The target was the protein known as Bacteriocin-protection, YdeI or OmpD-Associated.

Target sequence: MEGYFKDKQIVRQLEKSKGGYFFLIINSETVEQLTRKKQTRLICRLDGKISFQCGLNHYGDGNFFIIISSKNMKAINKNDGDLIYFEISEDPNPLGAEIPETVQILLEQDAVLKEKFDLLTDGKKRSILFQVNKIKDIDKQVIKTIGLINNPNMGRPKKL

Starting minibinder: KSLAEAIKELFADMLMAYGGAEDQEEYFEEFFDEIVDENSDLSEEEKEEKYEEVLEEFYQLRRDIIKQIQ

Computed backbone of the complex, before any changes:
């Protein structure tokens, strides 16, 4: 199947003093088979048990890595040096991020807010959704969503 | 949570959400000030110094991951 790959790999963890991130290596041959190559958004499934949305980090020579959260590693009861089975498929969601129910309702109920959101680039939409999805408190989700959509260029000016 | 923990989460977001160095830097530029304001009392002058320091820490993190893969 195009845009689908499965394999097994010994998972490695970066030294804890350096952040302790878990990672999987995805080689260039696999990435070249993806519809958008290195820019392809993915869903990764571990041990047939859990799935998460991700992207590819380039590390030279055309090889890539995927970061796995500690929460997901704990969910499959695995750690540094363990063998994991993984599947990657292309994310059917063009944004590569889930739209939480709160955001869906806000956009359905506020046509002006929806229009502003729809005019944003996919990258900006993804950034907003990624930040909002971290928030558990519904009222704070609402405030964050409205704030980010209305002020999408609040960050620092891009350096030349 | 502490500023250090917030920065670690920011780095994880950059690595998970974006695959290219340019996109990761744009995410950092977009959210650094908010992350610092929500998790510290740094002055504007202190934030300017911190910005360059933290961005270099991210570049070093990427180099460390690459070394471990190779």
């Amino acid at each position: 199947m195009e845009g689908y790959f499965k394999d097994k790999q010994i998972v490695r963890q970066l030294e804890k003093s350096k952040g302790g991130y878990f990672f999987l290596i995805i080689n260039s041959e696999t990435v070249e088979q993806l519809t958008r190559k290195k820019q392809t958004r993915l869903i990764c499934r571990l041990d047939g048990k859990i799935s998460f949305q991700c992207g590819l980090n380039h590390y030279g020579d055309g090889n890539f890595f995927i970061i796995i959260s500690s929460k997901n590693m704990k969910a499959i009861n695995k750690n540094d040096g363990d063998l994991i089975y993984f599947e990657i498929s292309e994310d059917p969601n063009p944004l590569g991020a889930e739209i939480p129910e709160t955001v869906q309702i806000l956009l359905e109920q506020d046509a002006v807010l929806k229009e502003k959101f729809d005019l944003l680039t996919d990258g900006k939409k993804r950034s907003i959704l990624f930040q909002v999805n971290k928030i558990k408190d519904i009222d704070k989700q609402v405030i964050k969503t409205i704030g980010l959509i209305n002020n999408p260029n609040m960050g620092r000016p891009k350096k030349l | 949570k502490s500023l250090a923990e917030a920065i670690k989460e920011l780095f994880a977001d950059m690595l998970m959400a974006y695959g290219g160095a340019e996109d990761q830097e744009e995410y950092f530029e977009e959210f650094f000030d908010e992350i610092v304001d929500e998790n510290s009392d740094l002055s504007e002058e202190e934030k300017e110094e911190k910005y360059e320091e933290v961005l270099e820490e991210f570049y070093q993190l990427r180099r460390d991951i690459i070394k471990q893969i190779q």

Every structure and every effect on binding here was predicted by computer, not measured.

## Variant 1: R62K

Let's begin in the binder's third helix, where R62, which had no lasting contact with the target, became lysine. Predicted affinity was higher, and this became the running best. K62 hydrogen-bonded to the backbone of target H58 and lay against target F65, while binder G20 gained a backbone bond to target L56. Lysine's slimmer tip probably fitted where arginine's did not.

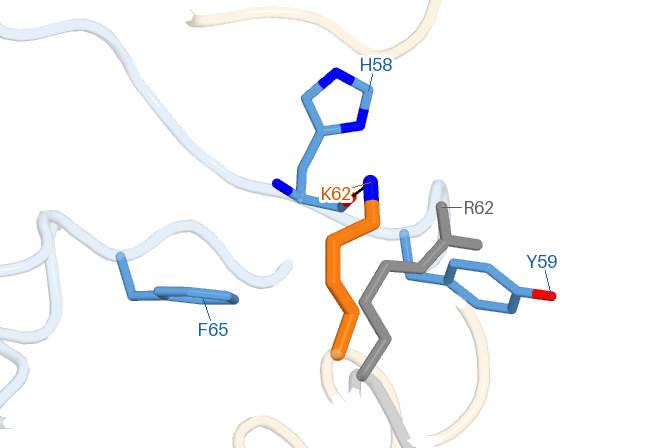
R62K beside target H58, Y59 and F65, with the old side chain gray, the new one orange and target residues blue. Only one of the repeated predictions is pictured each time, with dashes for its possible hydrogen bonds; some don't hold up in repeat predictions, and the text doesn't count them.

## Variant 2: M16K

In the first helix, binder M16 rested on target I67 and S69. With lysine there, the design was expected to be a weaker binder. K16 kept I67 but lost S69, and a charge beside hydrophobic I67 was probably costly.

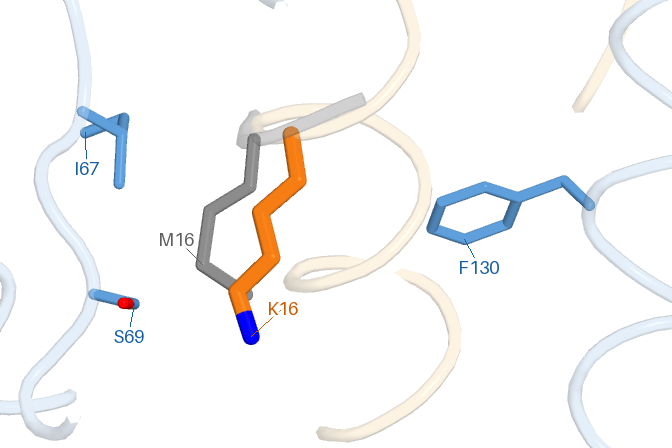
M16K with target I67, S69 and F130.

## Variant 3: Y51R

Binder Y51, in the third helix, leaned on target R156. Changing it to arginine left predicted affinity about the same. R51 brought a like charge close to R156, and binder D33 lost its salt bridge there, so this patch seemed tolerant of some disruption.

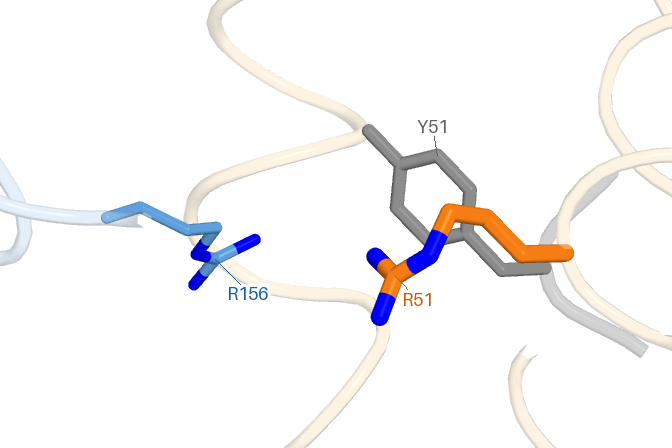
Y51R with target R156.

## Variant 4: E29D

Next, E29 in the binder's second helix, which only grazed target G155 and R156, was shortened to aspartate. Predicted affinity hardly moved. D29 made a backbone hydrogen bond with R156, perhaps offset by the loss of the one between binder G20 and target L56.

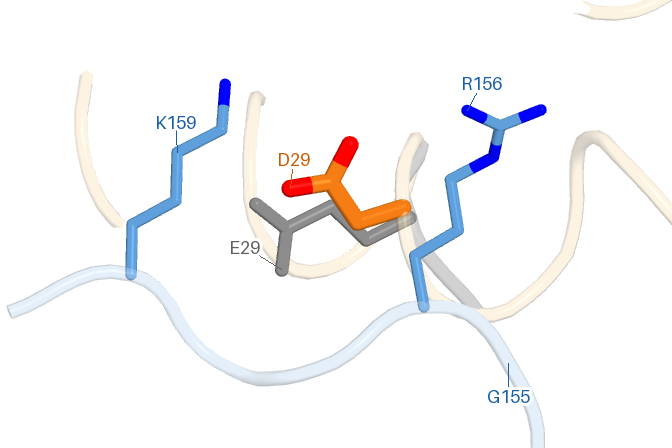
E29D with target G155, R156 and K159.

## Variant 5: E29L

What about leucine for that same glutamate, at the edge of target G155 and R156? Predicted affinity was lower. L29 merely brushed R156, and hydrogen bonds from binder Q24 to target N57 and binder Y27 to target Q131 disappeared. With little to bury against, this position apparently suited an acid better.

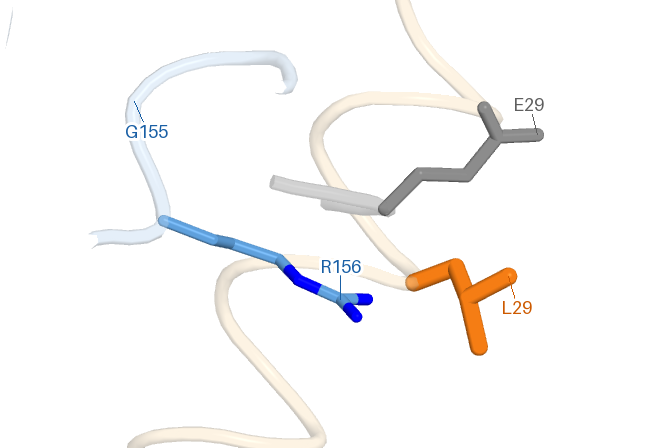
E29L with target G155 and R156.

## Variant 6: D23I

Binder D23, in the second helix, formed a salt bridge with target R126. The isoleucine variant was expected to be a weaker binder. I23 only skimmed target G123 and R126, likely a poor exchange for a charge pair.

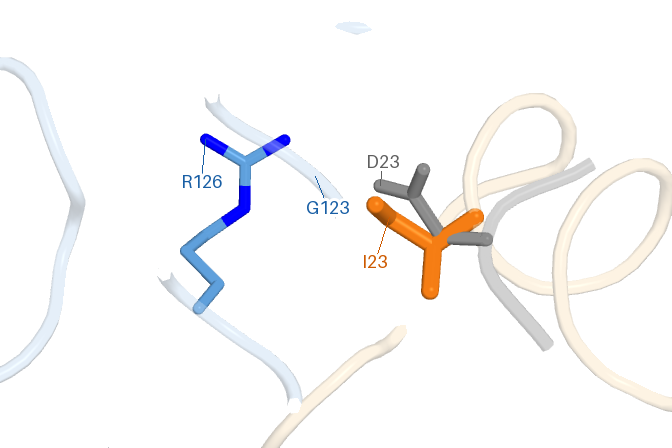
D23I with target G123 and R126.

## Variant 7: K47R

In the third helix, binder K47, just within reach of target R156, became arginine. Predicted affinity came out lower. R47 lay against R156, while the binder lost hydrogen bonds to target N57, H58 and Q131. Pressing positive groups together may have shifted the binder.

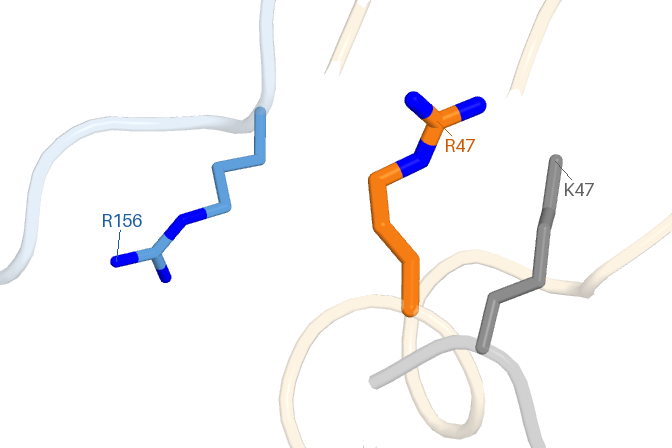
K47R with target R156.

## Variant 8: L61F

Binder L61, further along that helix, sat against target Y21. Phenylalanine gave a lower predicted affinity. The ring met target K18 instead, and binder L15 lost its hold on target Y21 and N57, suggesting that the larger side chain disturbed the local fit.

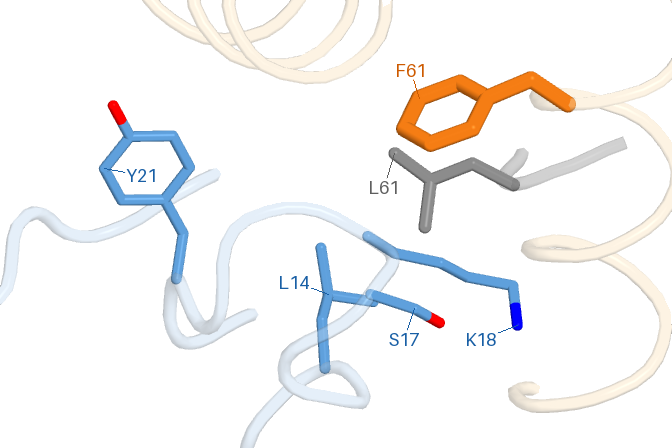
L61F with target L14, S17, K18 and Y21.

## Variant 9: A12L

Back in the first helix, binder A12 scarcely reached target Y21. With leucine, predicted affinity was essentially unchanged. L12 did settle against Y21, but binder M16 lost target S69; added bulk alone apparently bought little.

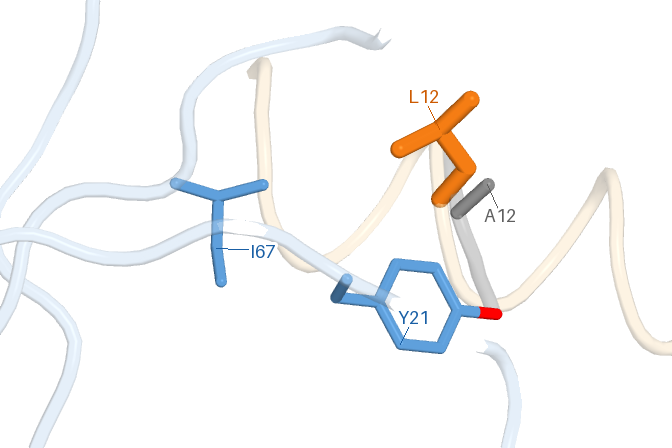
A12L with target Y21 and I67.

## Variant 10: A21V

At the start of the second helix, binder A21, lightly touching target H58, became valine. This variant was expected to bind about as well as the running best. V21 grazed target R41 and R126. Binder Y27 traded its hydrogen bond to target Q131 for bonds to the target backbone, possibly an even exchange.

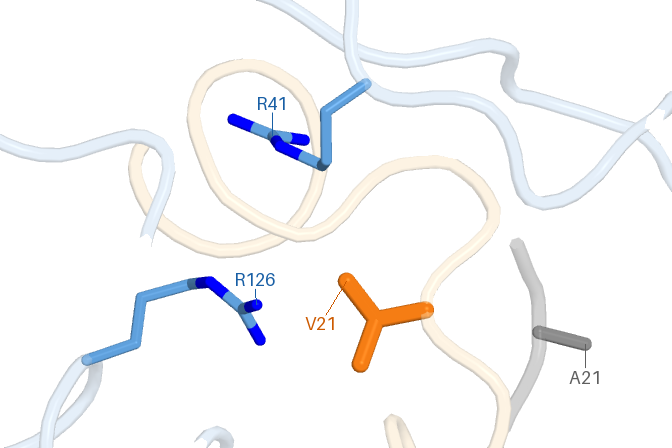
A21V with target R41 and R126, the old binder laid onto the new pose.

## Variant 11: Y27R

Now take binder Y27 itself, which lay across target S127 and F130 and hydrogen-bonded to Q131. When it became arginine, predicted affinity was lower. R27 held no steady contact, so the ring probably supplied a fit against this target helix that a flexible, charged chain could not.

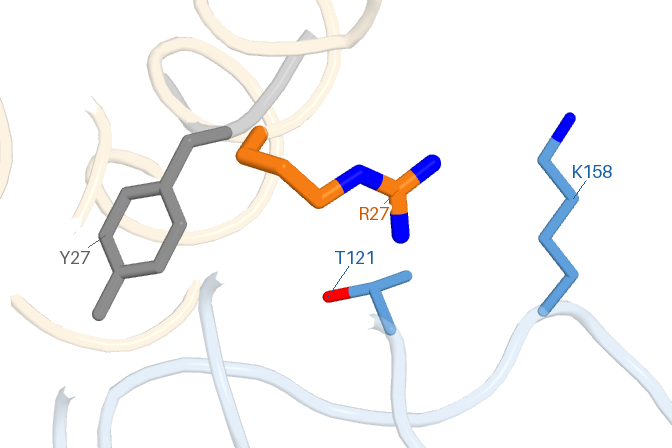
Y27R with target T121 and K158, the old binder laid onto the new pose.

## Variant 12: I65F

In the third helix, binder I65 nestled among target L14, F23 and F65. With phenylalanine, the design was expected to be a weaker binder. The ring additionally reached target Y21 and I67, but binder Y59 and R63 lost contact with target Y59. Its bulk may have pushed the helix out of place.

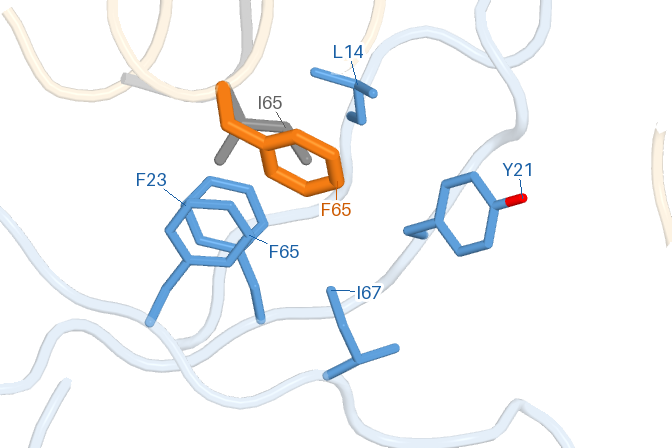
I65F with target L14, Y21, F23, F65 and I67.

## Variant 13: A12D

Binder A12, still only brushing target Y21, next became aspartate. Predicted affinity was higher, and the change joined R62K in the running best. D12 both pressed against Y21 and hydrogen-bonded to it, while binder E29 gained a backbone bond to target R156. Since leucine had packed here without benefit, hydrogen bonding was the likely difference.

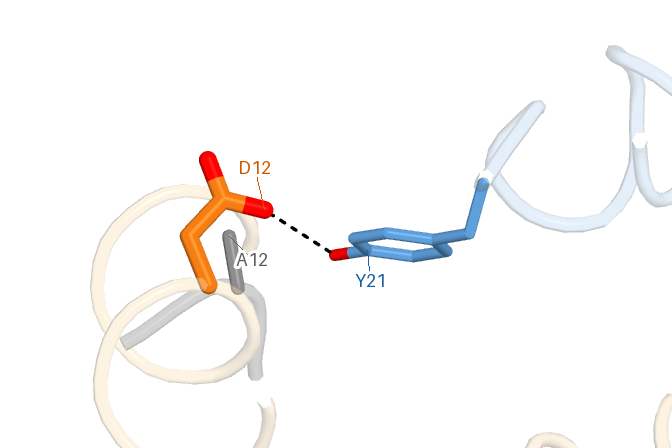
A12D with target Y21.

## Variant 14: Y18P

In the loop between the binder's first two helices, Y18, resting on target R126, became proline. This variant was expected to be a far stronger binder and became the running best. P18 fitted against target Q53, C54 and F130, and its backbone hydrogen-bonded to that of G55. Binder A21 gained a backbone bond to target L56, and binder D13 a hydrogen bond to target Q131, although binder D64 lost its salt bridge to target K18. Proline restricts the backbone, and plausibly held the loop in a shape that matched the target.

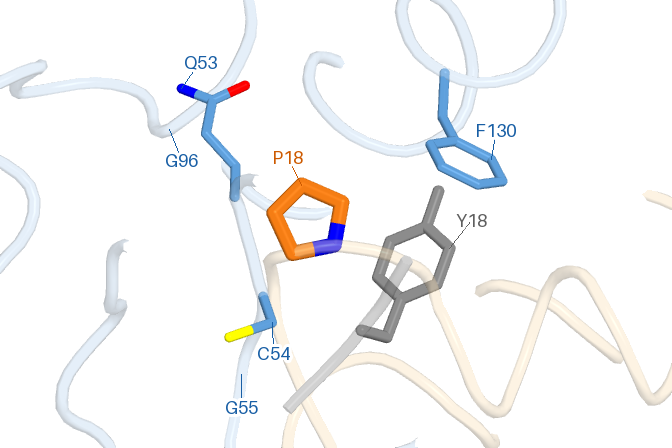
Y18P with target Q53, C54, G55 and F130, the old binder laid onto the new pose.

## Variant 15: L61K

We return to binder L61, against target Y21, this time with lysine. Predicted affinity was far lower. K61 left Y21 and only skimmed target S17, K18 and G19, and binder L15 lost its backbone bond to target N57. As with phenylalanine, giving up leucine's fit on Y21 seemed to loosen neighbouring contacts.

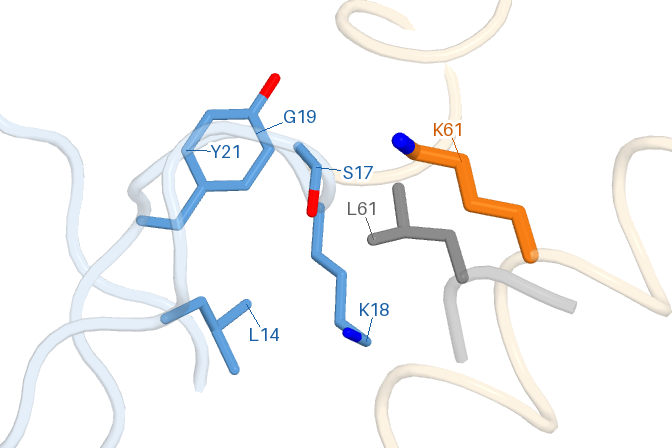
L61K with target S17, K18, G19 and Y21.

## Variant 16: K8M

Binder K8, in the first helix, touched target G19 and hydrogen-bonded to Y21. Methionine made no real difference to predicted affinity. M8 lay against Y21, so nonpolar contact may have compensated for the missing bond.

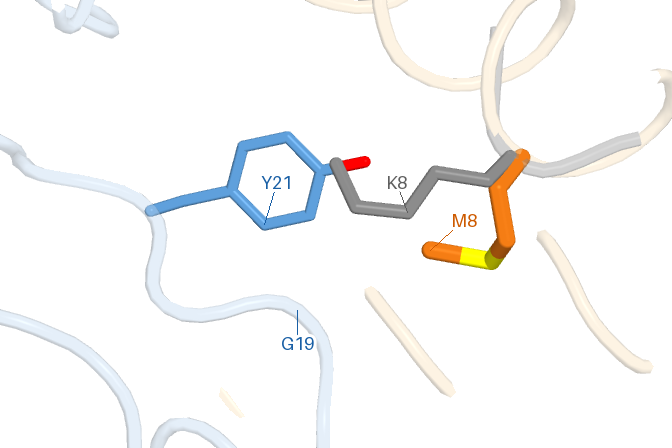
K8M with target G19 and Y21.

## Variant 17: D64E

In the third helix, binder D64, which leaned on target K18, was lengthened to glutamate. Predicted affinity stayed about level. E64 kept that contact and added a salt bridge with K18, perhaps worth little because water competes for such charges.

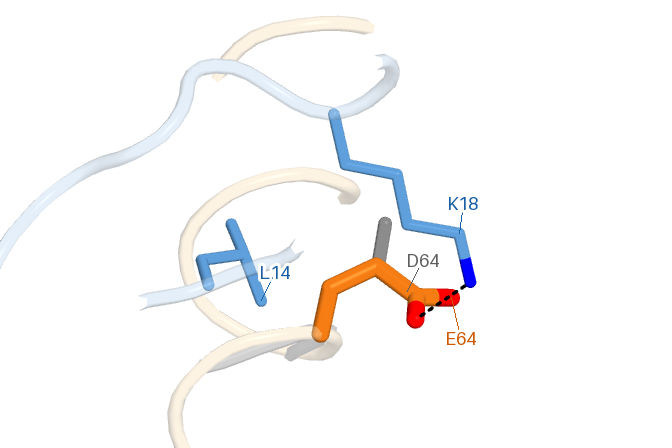
D64E with target L14 and K18.

## Variant 18: D13Y

Binder D13, in the first helix, touched target F130, hydrogen-bonded to Q131 and paired with the charge of K134. Tyrosine was expected to make a weaker binder. Y13 retained only F130, which binder A17 and P18 no longer packed against. The ring probably crowded the loop as well as sacrificing the polar contacts.

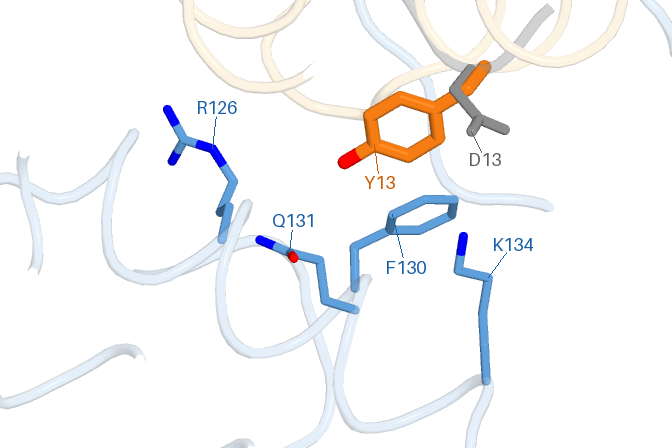
D13Y with target F130, Q131 and K134.

## Variant 19: E22H

In the second helix, binder E22 lay against target Q39 and hydrogen-bonded to H58. With histidine, predicted affinity was much the same. H22 kept Q39 without the bond to H58, suggesting that this bond contributed little.

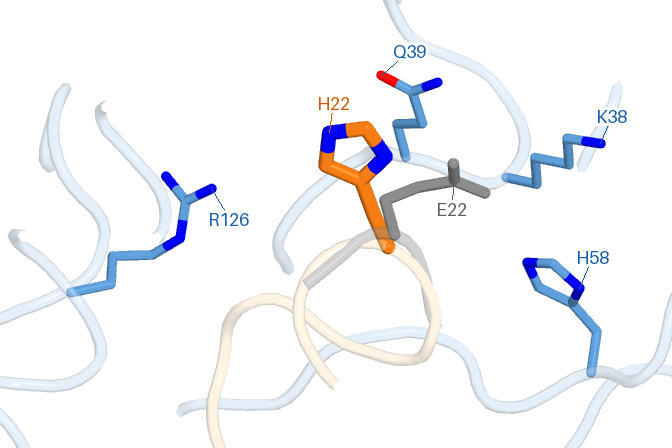
E22H with target K38, Q39, H58 and R126.

## What the predictions favored

The overall best carried R62K, A12D and Y18P, and was expected to be a far stronger binder than the start.

Final sequence: KSLAEAIKELFDDMLMAPGGAEDQEEYFEEFFDEIVDENSDLSEEEKEEKYEEVLEEFYQLKRDIIKQIQ

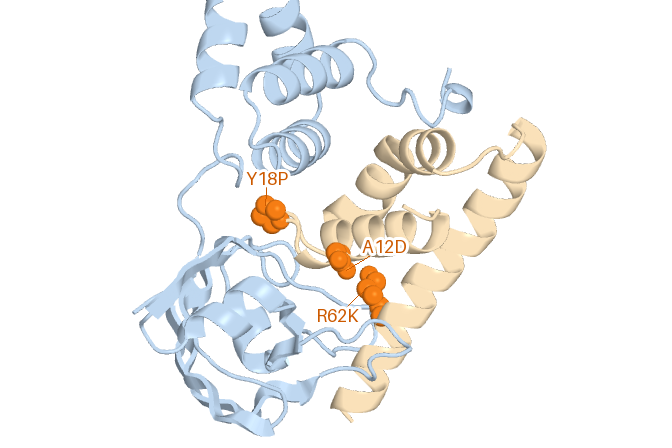
The whole final complex, with the target pale blue, the binder pale orange and side chains that differ from the start as orange spheres.

So what did this target want? The predictions favored proline at binder position 18, with the nearby backbone bonded to target G55 and L56. Around target Y21, they favored leucine at binder position 61 and a hydrogen-bonding aspartate at 12. The target's hydrophobic patch of L14, F23, F65 and I67 suited nonaromatic, nonpolar side chains, binder M16 and I65, with binder K62 reaching the backbone of target H58 alongside. The target helix bearing R126, F130, Q131 and K134 was best matched by acids at binder positions 13 and 23 and tyrosine at 27.

Binder positions 8, 21, 22, 51 and 64 tolerated the changes tried, and 29 accepted either acid but not leucine. The predictions argued against lysine at 16 or 61, phenylalanine at 61 or 65, arginine at 27 or 47, and trading the salt bridges at 13 and 23 for uncharged bulk.